The target is human spectrin beta chain, non-erythrocytic 5 (SPTBN5): TPTMEGSLEFKQHLLPGGRQPSSSSWDSCRGNLQGSSLSLFLDERMAAEKVASIALLDLTGARCERLRGRHGRKHTFSLRLTSGAEILFAAPSEEQAESWWRALGSTAA

The starting nanobody, numbered sequentially along its chain: DVQLVESGGGLVQPGGSLRLSCAASGRTFSSYAVGWFRQAPGKEREFIGAISWSGGSTYYAVSEKGRFTISRDNSKNTLYLQMNSLRPEDTAVYYCAAKSGYTWELPTEYDYWGQGTLVTVSS

Folding the sequences together gives this model.
């Protein structure tokens, strides 16, 4: 059973090494937090079948920050990985954004 | 599994343009992030750029500086690389690669690779 799962939007803010991408926009996914890993899936069906994850993020040493409505979305938080990559996430509600932030913060430590 | 086949390579003069295609078969193409790489003789494989499964996010190597454009057509299971203002140093075998995860620049993170298509830029 995952620690947390749900619908998210995400956006690549920084690439590994801390470099900015040449372009970036928001994409939809289904997030699944289990152990120290956050898996992103295309949709709920793919997440349920655990097939074709679109990303597997190692949260060891990661930092998670609430952004409260930056970058064109309202319920946002960021995840900064030790690689220097930074991914922005948007949840469907403030309650869900808080839940993700708390779960990711406790896992990343 | 997914199979990838590049096409569209060939000989082109400096300053010219070329459009490469990457046709995918197997699992639904929309499930993969896809990237373009190239390898010149005697050099390591070099990242060119990548596009998300939705086409909503694209990433390019800094060295390309706006000459190359990546796009995809999920209805045709095809990825494209448009190359403009070609130079002799662009001569290489060009590869497309696919991954079910969301990572950008490292060849070791891509699970499926095409056989490559040769692009030669010469007078």
């Amino acid at each position: 059973t995952p620690t947390m799962e749900g619908s998210l939007e995400f956006k690549q803010h920084l690439l590994p090494g801390g470099r900015q991408p040449s372009s970036s926009s928001w994409d939809s996914c289904r997030g699944n937090l289990q152990g120290s890993s956050l898996s992103l899936f295309l949709d709920e069906r793919m997440a349920a079948e655990k097939v074709a994850s679109i990303a597997l993020l190692d949260l060891t040493g990661a930092r998670c920050e609430r952004l409260r409505g930056r970058h064109g979305r309202k319920h946002t938080f960021s995840l900064r990985l030790t690689s220097g990559a930074e991914i922005l996430f948007a949840a469907p509600s403030e309650e869900q954004a808080e839940s993700w932030w708390r779960a990711l913060g406790s896992t990343a430590a | 599994d997914v199979q990838l086949v590049e096409s569209g390579g060939g000989l082109v003069q400096p300053g010219g343009s070329l459009r490469l295609s990457c046709a995918a078969s197997g699992r639904t193409f929309s499930s993969y992030a896809v990237g373009w790489f190239r390898q010149a003789p005697g050099k390591e494989r070099e990242f060119i750029g990548a596009i998300s499964w939705s086409g909503g996010s694209t990433y390019y190597a800094v060295s390309e500086k706006g000459r190359f454009t990546i796009s995809r057509d999920n209805s045709k299971n095809t990825l494209y690389l448009q190359m403009n203002s070609l130079r002799p140093e662009d001569t290489a075998v060009y590869y497309c690669a696919a991954k079910s995860g969301y990572t950008w620049e490292l060849p070791t993170e891509y699970d499926y690779w095409g056989q490559g298509t040769l692009v030669t830029v010469s007078s």

Every structure and binding effect here comes from computation, not measurement.

What do the binder edits S52→L in CDR2 and Y102→F and W104→F in CDR3 do for a starting design with no reliable placement on the target?

Predicted binding stays just as poor. There are still no trustworthy contacts to interpret, and the starting design remains the baseline.

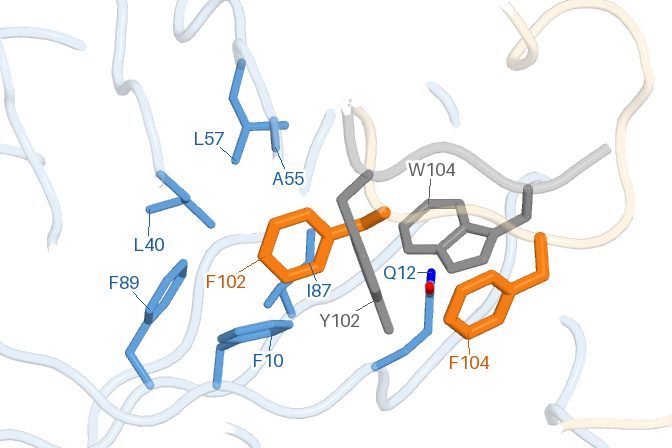
Y102→F and W104→F near target F10, Q12 and L40, with old side chains gray, new ones orange and target residues blue. Throughout, dashed lines are the polar contacts of just the one model drawn; only those that persist from model to model count as bonds in the text.

What if Y102→F is paired with S54→R in CDR2?

This is a far better predicted binder and becomes the baseline. R54 forms a salt bridge with target D27 and hydrogen-bonds to the backbone of target S28 and L42. F102 nestles among target F10, Q12, L40, A55, L57 and I87. A positive charge suits the acidic site and a phenyl ring suits the mostly hydrophobic pocket, so both may contribute.

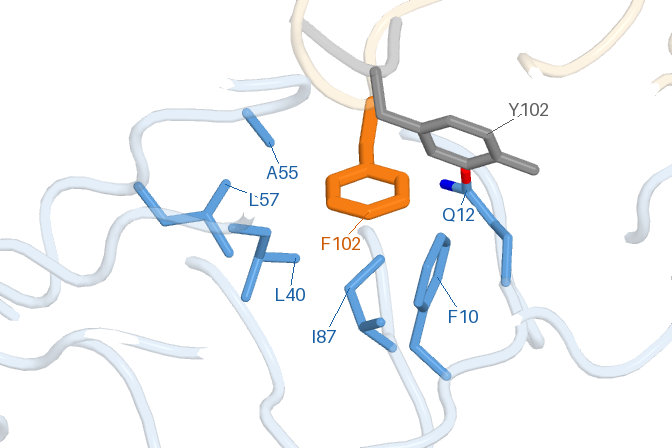
Y102→F among target F10, L40, L57 and I87, with the old binder overlaid on the new pose.

How do S57→T and S100→T fare, when S57 hydrogen-bonds to target S24 and S25 and S100, in CDR3, rests against target I54?

They are expected to help, and both are kept. T57 bonds to target S24 and reaches target P21, while T100 stays against target I54. The added methyl groups may improve packing, though this round cannot separate them.

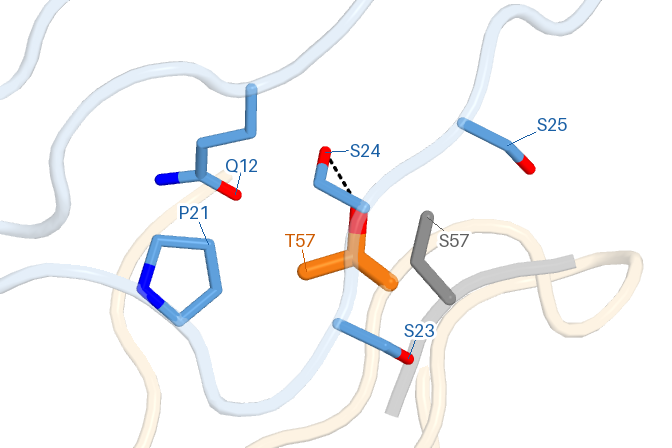
S57→T beside target P21, S24 and S25.

Binder T28 grazes target M46, R54 pairs with target D27, and T58 bonds to target S22 and S23. What comes of T28→M, R54→K and T58→L?

Predicted binding is about the same, so the baseline stands. M28 lies against target M46 and A52, K54 retains the salt bridge, and L58 keeps the backbone-to-backbone bonds. Binder W53 loses its packing with target F10 and I54, perhaps offsetting any gain.

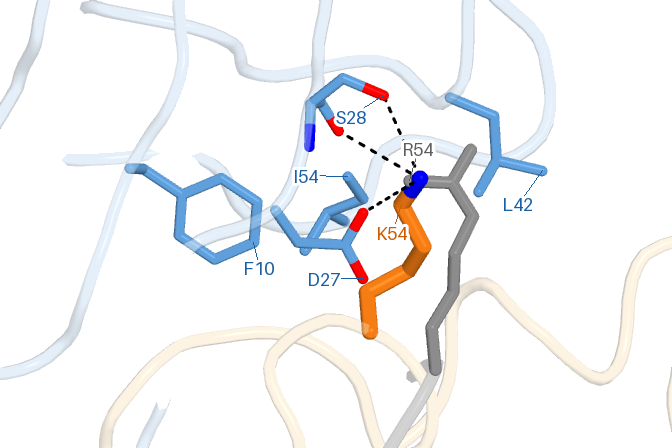
R54→K near target D27, S28 and L42.

What about R54→N, T57→N and T103→V, which replace residues touching target D27, P21 and P16, respectively?

They are expected to hurt greatly and are discarded. The binder no longer has a dependable position on the target. Neutral asparagine cannot form the salt bridge, a plausible cause, but the other edits may share the blame.

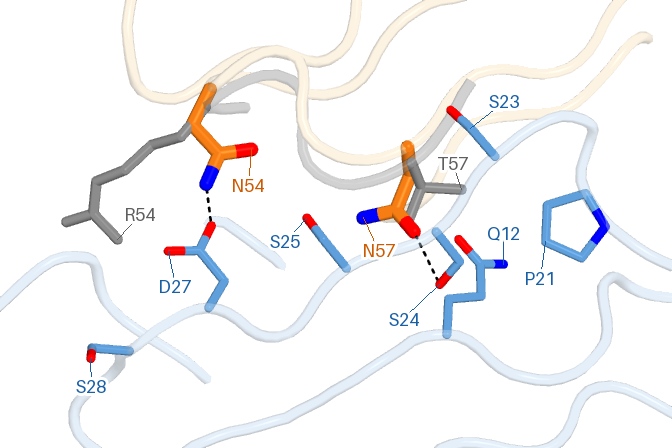
T57→N and R54→N near target P21, S24 and D27.

Binder V34, in CDR1, has no lasting target contact, while T57 touches target P21 and S24. What follows from V34→M and T57→S?

The result is a poorer predicted binder and is set aside. S57 bonds to target S24 and S25 but lacks the proline contact, and binder W104 stops packing against target Q12. M34 stays off the interface, though its extra bulk could disturb the loops indirectly.

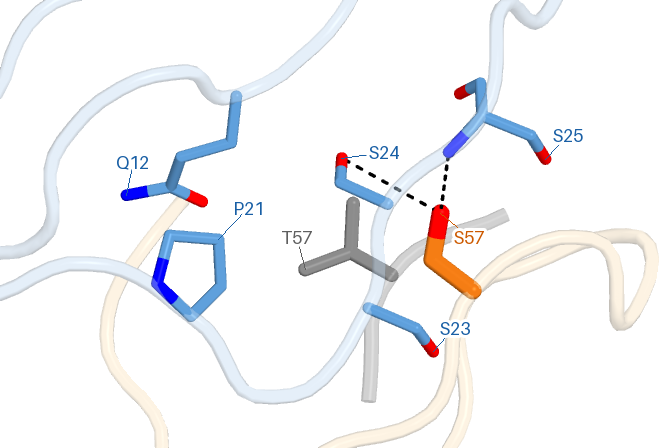
T57→S beside target P21, S24 and S25.

Suppose V34→M and T57→S come with A50→G, at a CDR2 position without steady target contact, and T100→S, next to target I54?

Together they are expected to help, and all four enter the baseline. S57 meets target S24 and S25, S100 still touches target I54, and framework V62 gains contact with target R19. G50 has no steady contact, but removing a methyl group might let neighboring residues settle differently. The contacts alone do not explain the gain.

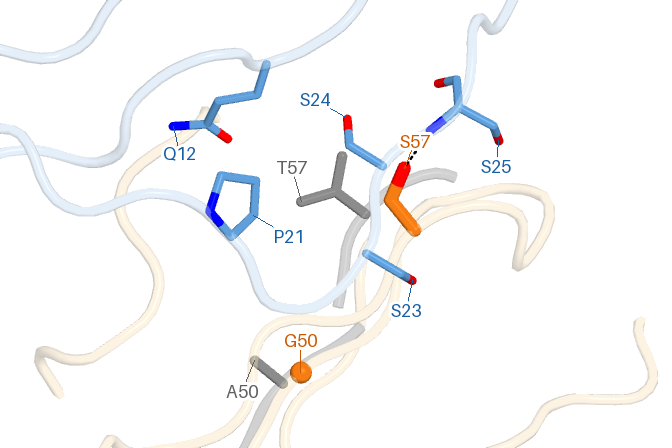
T57→S and A50→G, shown with target P21, S24 and S25.

What happens when G50→A restores that methyl group and T103→V replaces the threonine lying against target P16?

This is a far poorer predicted binder, and neither edit is kept. V103 only brushes target Q12 and L15, while binder Y59 and V62 lose their packing with target P21 and R19. Valine may be a poor substitute for a hydroxyl-bearing residue here, or A50 may crowd its neighbors.

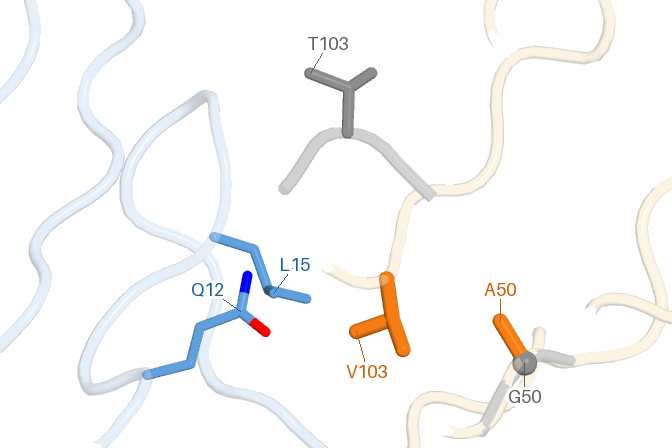
T103→V and G50→A with target Q12 and L15, the old binder overlaid on the new pose.

How about S100→T, against target I54, together with T103→S, against target P16?

The pair is expected to help slightly and is carried forward. T100 keeps its contact, while S103 only skims the proline. Threonine may fit the target isoleucine more snugly, and serine preserves the hydroxyl at 103, but no new contact accounts for the improvement.

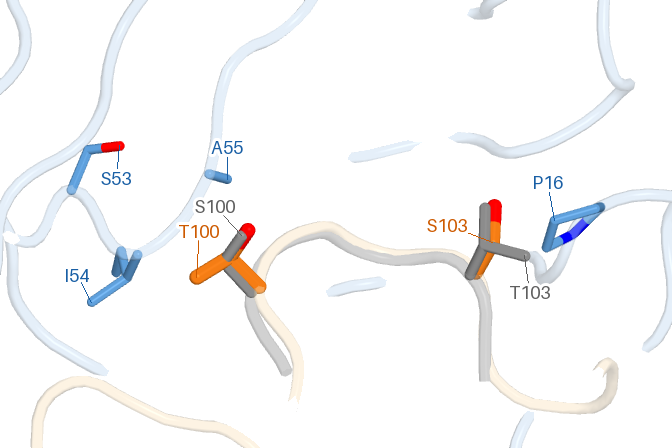
S100→T and T103→S near target I54 and P16.

In CDR1, S30 scarcely reaches target L42 and M34 has no stable target contact. What do S30→R and M34→V bring?

They give a slightly better predicted binder, which becomes the baseline. R30 and R54 both lean on target L42, and binder S31 bonds to the backbone of target A52. Arginine's long hydrocarbon stem may suit the leucine, although restoring valine could also matter.

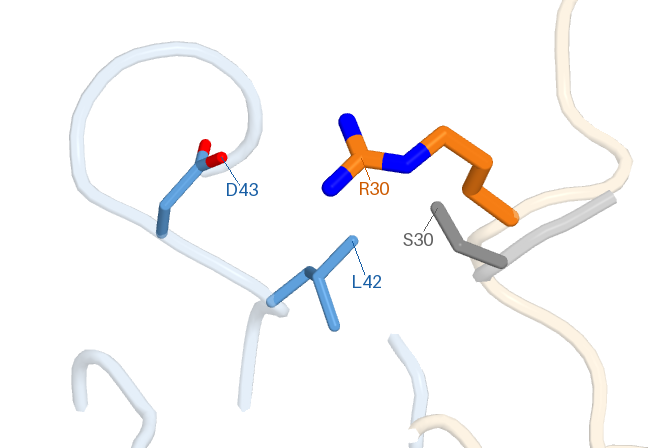
S30→R beside target L42 and D43.

Binder S57 bonds to the backbone of target S25, while T108 and E109 in CDR3 make no steady contact. What is the effect of S57→T, T108→S and E109→D?

Little change in binding is expected, and the baseline holds. T57 picks up target P21 and S24, but binder R30, Y59 and V62 lose packing, so the changes may cancel out.

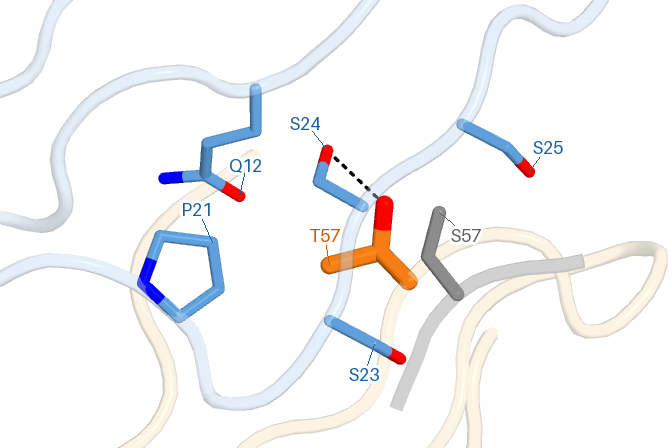
S57→T near target P21, S24 and S25.

What if S57→L puts a larger, nonpolar side chain in place of that serine's bond to target S25?

It is expected to hurt and is dropped. L57 touches target Q12 and P21, but the serine's bond disappears, as does the packing of binder W53 with target F10 and I54 and of R30 with target L42. Leucine's bulk probably displaces CDR2.

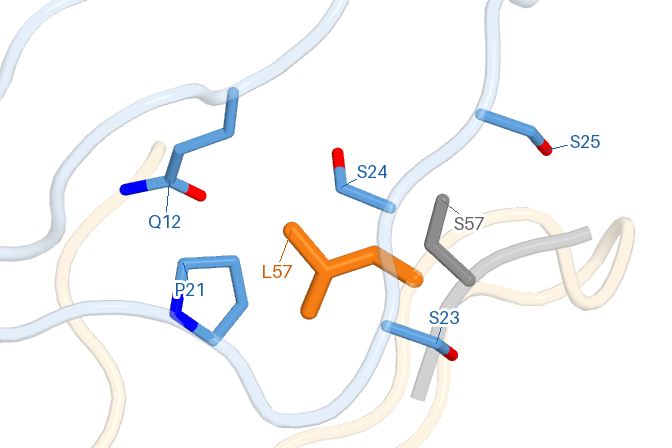
S57→L near target Q12, P21 and S25.

Binder R27 just brushes target V51, and framework E64 has no persistent target contact. How do R27→F and E64→V perform?

Predicted binding hardly moves, leaving the baseline in place. Neither new residue engages the target steadily, which suggests that these positions are peripheral.

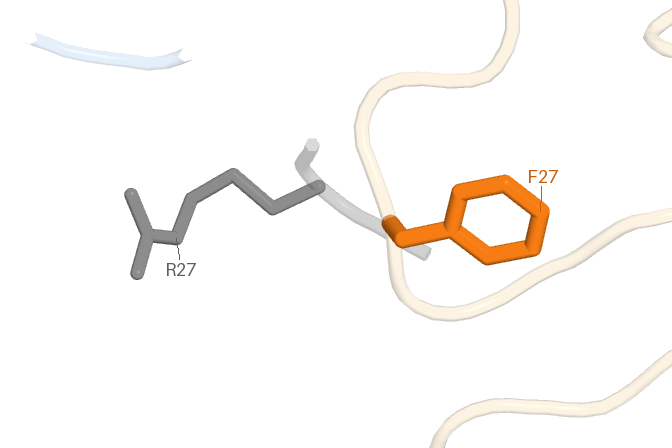
R27→F, with the old binder overlaid on the new pose and no target residue close enough to draw.

What about S57→T, beside target S25, and E109→D, off the interface, with T108 left alone?

This round yields a comparable predicted binder and is not adopted. T57 again meets target P21 and S24. Target R19 gains a hydrogen bond from binder Y59 but loses its contacts with binder V62 and E105, apparently an even trade.

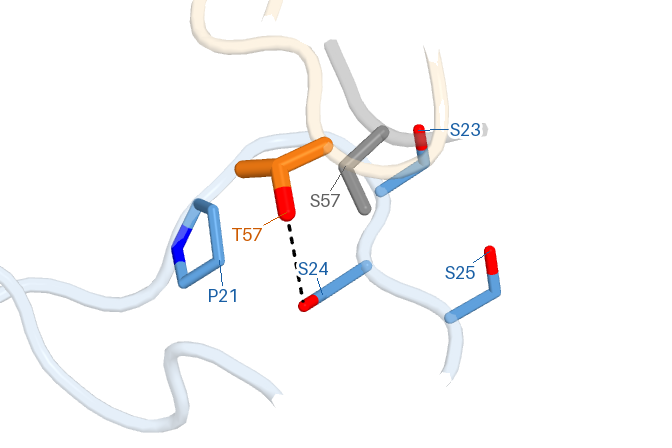
S57→T alongside target P21, S23, S24 and S25.

And what does S57→T do by itself, replacing the serine bonded to target S25?

It is expected to make little difference, so S57 stays. T57 exchanges that bond for contacts with target P21 and S24. Serine and threonine seem about equally suitable here, hinting that the earlier shifts accompanying this swap owe more to its partner edits.

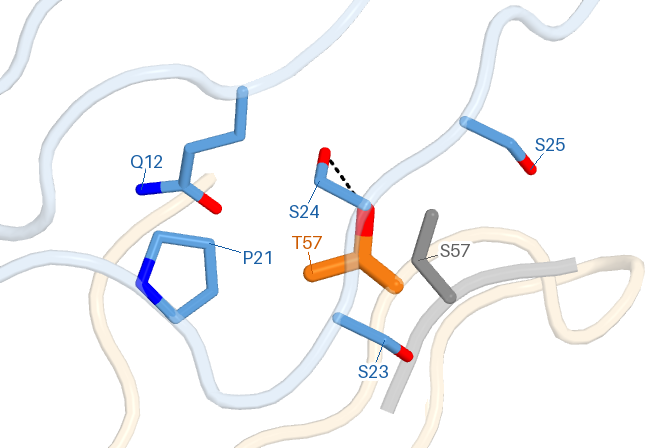
S57→T with target Q12, P21, S24 and S25.

Which design comes out best overall?

It carries S30→R, A50→G, S54→R, S100→T, Y102→F and T103→S, and is a far better predicted binder than the start, with a confidently modelled interface: DVQLVESGGGLVQPGGSLRLSCAASGRTFRSYAVGWFRQAPGKEREFIGGISWRGGSTYYAVSEKGRFTISRDNSKNTLYLQMNSLRPEDTAVYYCAAKTGFSWELPTEYDYWGQGTLVTVSS

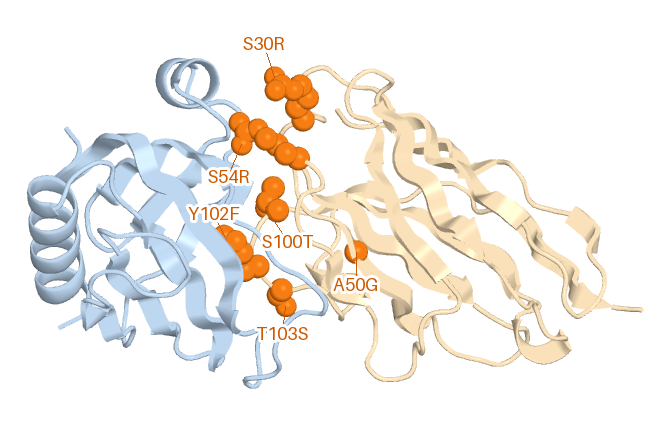
The whole final complex, with the target pale blue, the binder pale orange and side chains that differ from the start as orange spheres.

What does this target want from a binder?

The predictions favor a positive side chain at binder 54, facing target D27, and phenylalanine at 102, in the hydrophobic pocket around target F10, L40 and I87. Binder W53 and T100 cover target I54, T58 and G101 supply backbone hydrogen bonds, and acidic E105 pairs with target R19.

They also favor serine or threonine at binder 57, 100 and 103 and, less certainly, glycine at 50 and arginine at 30. They argue against bulky leucine at 57. Asparagine at 54 and valine at 103 also look worth avoiding, although each appears only alongside other edits.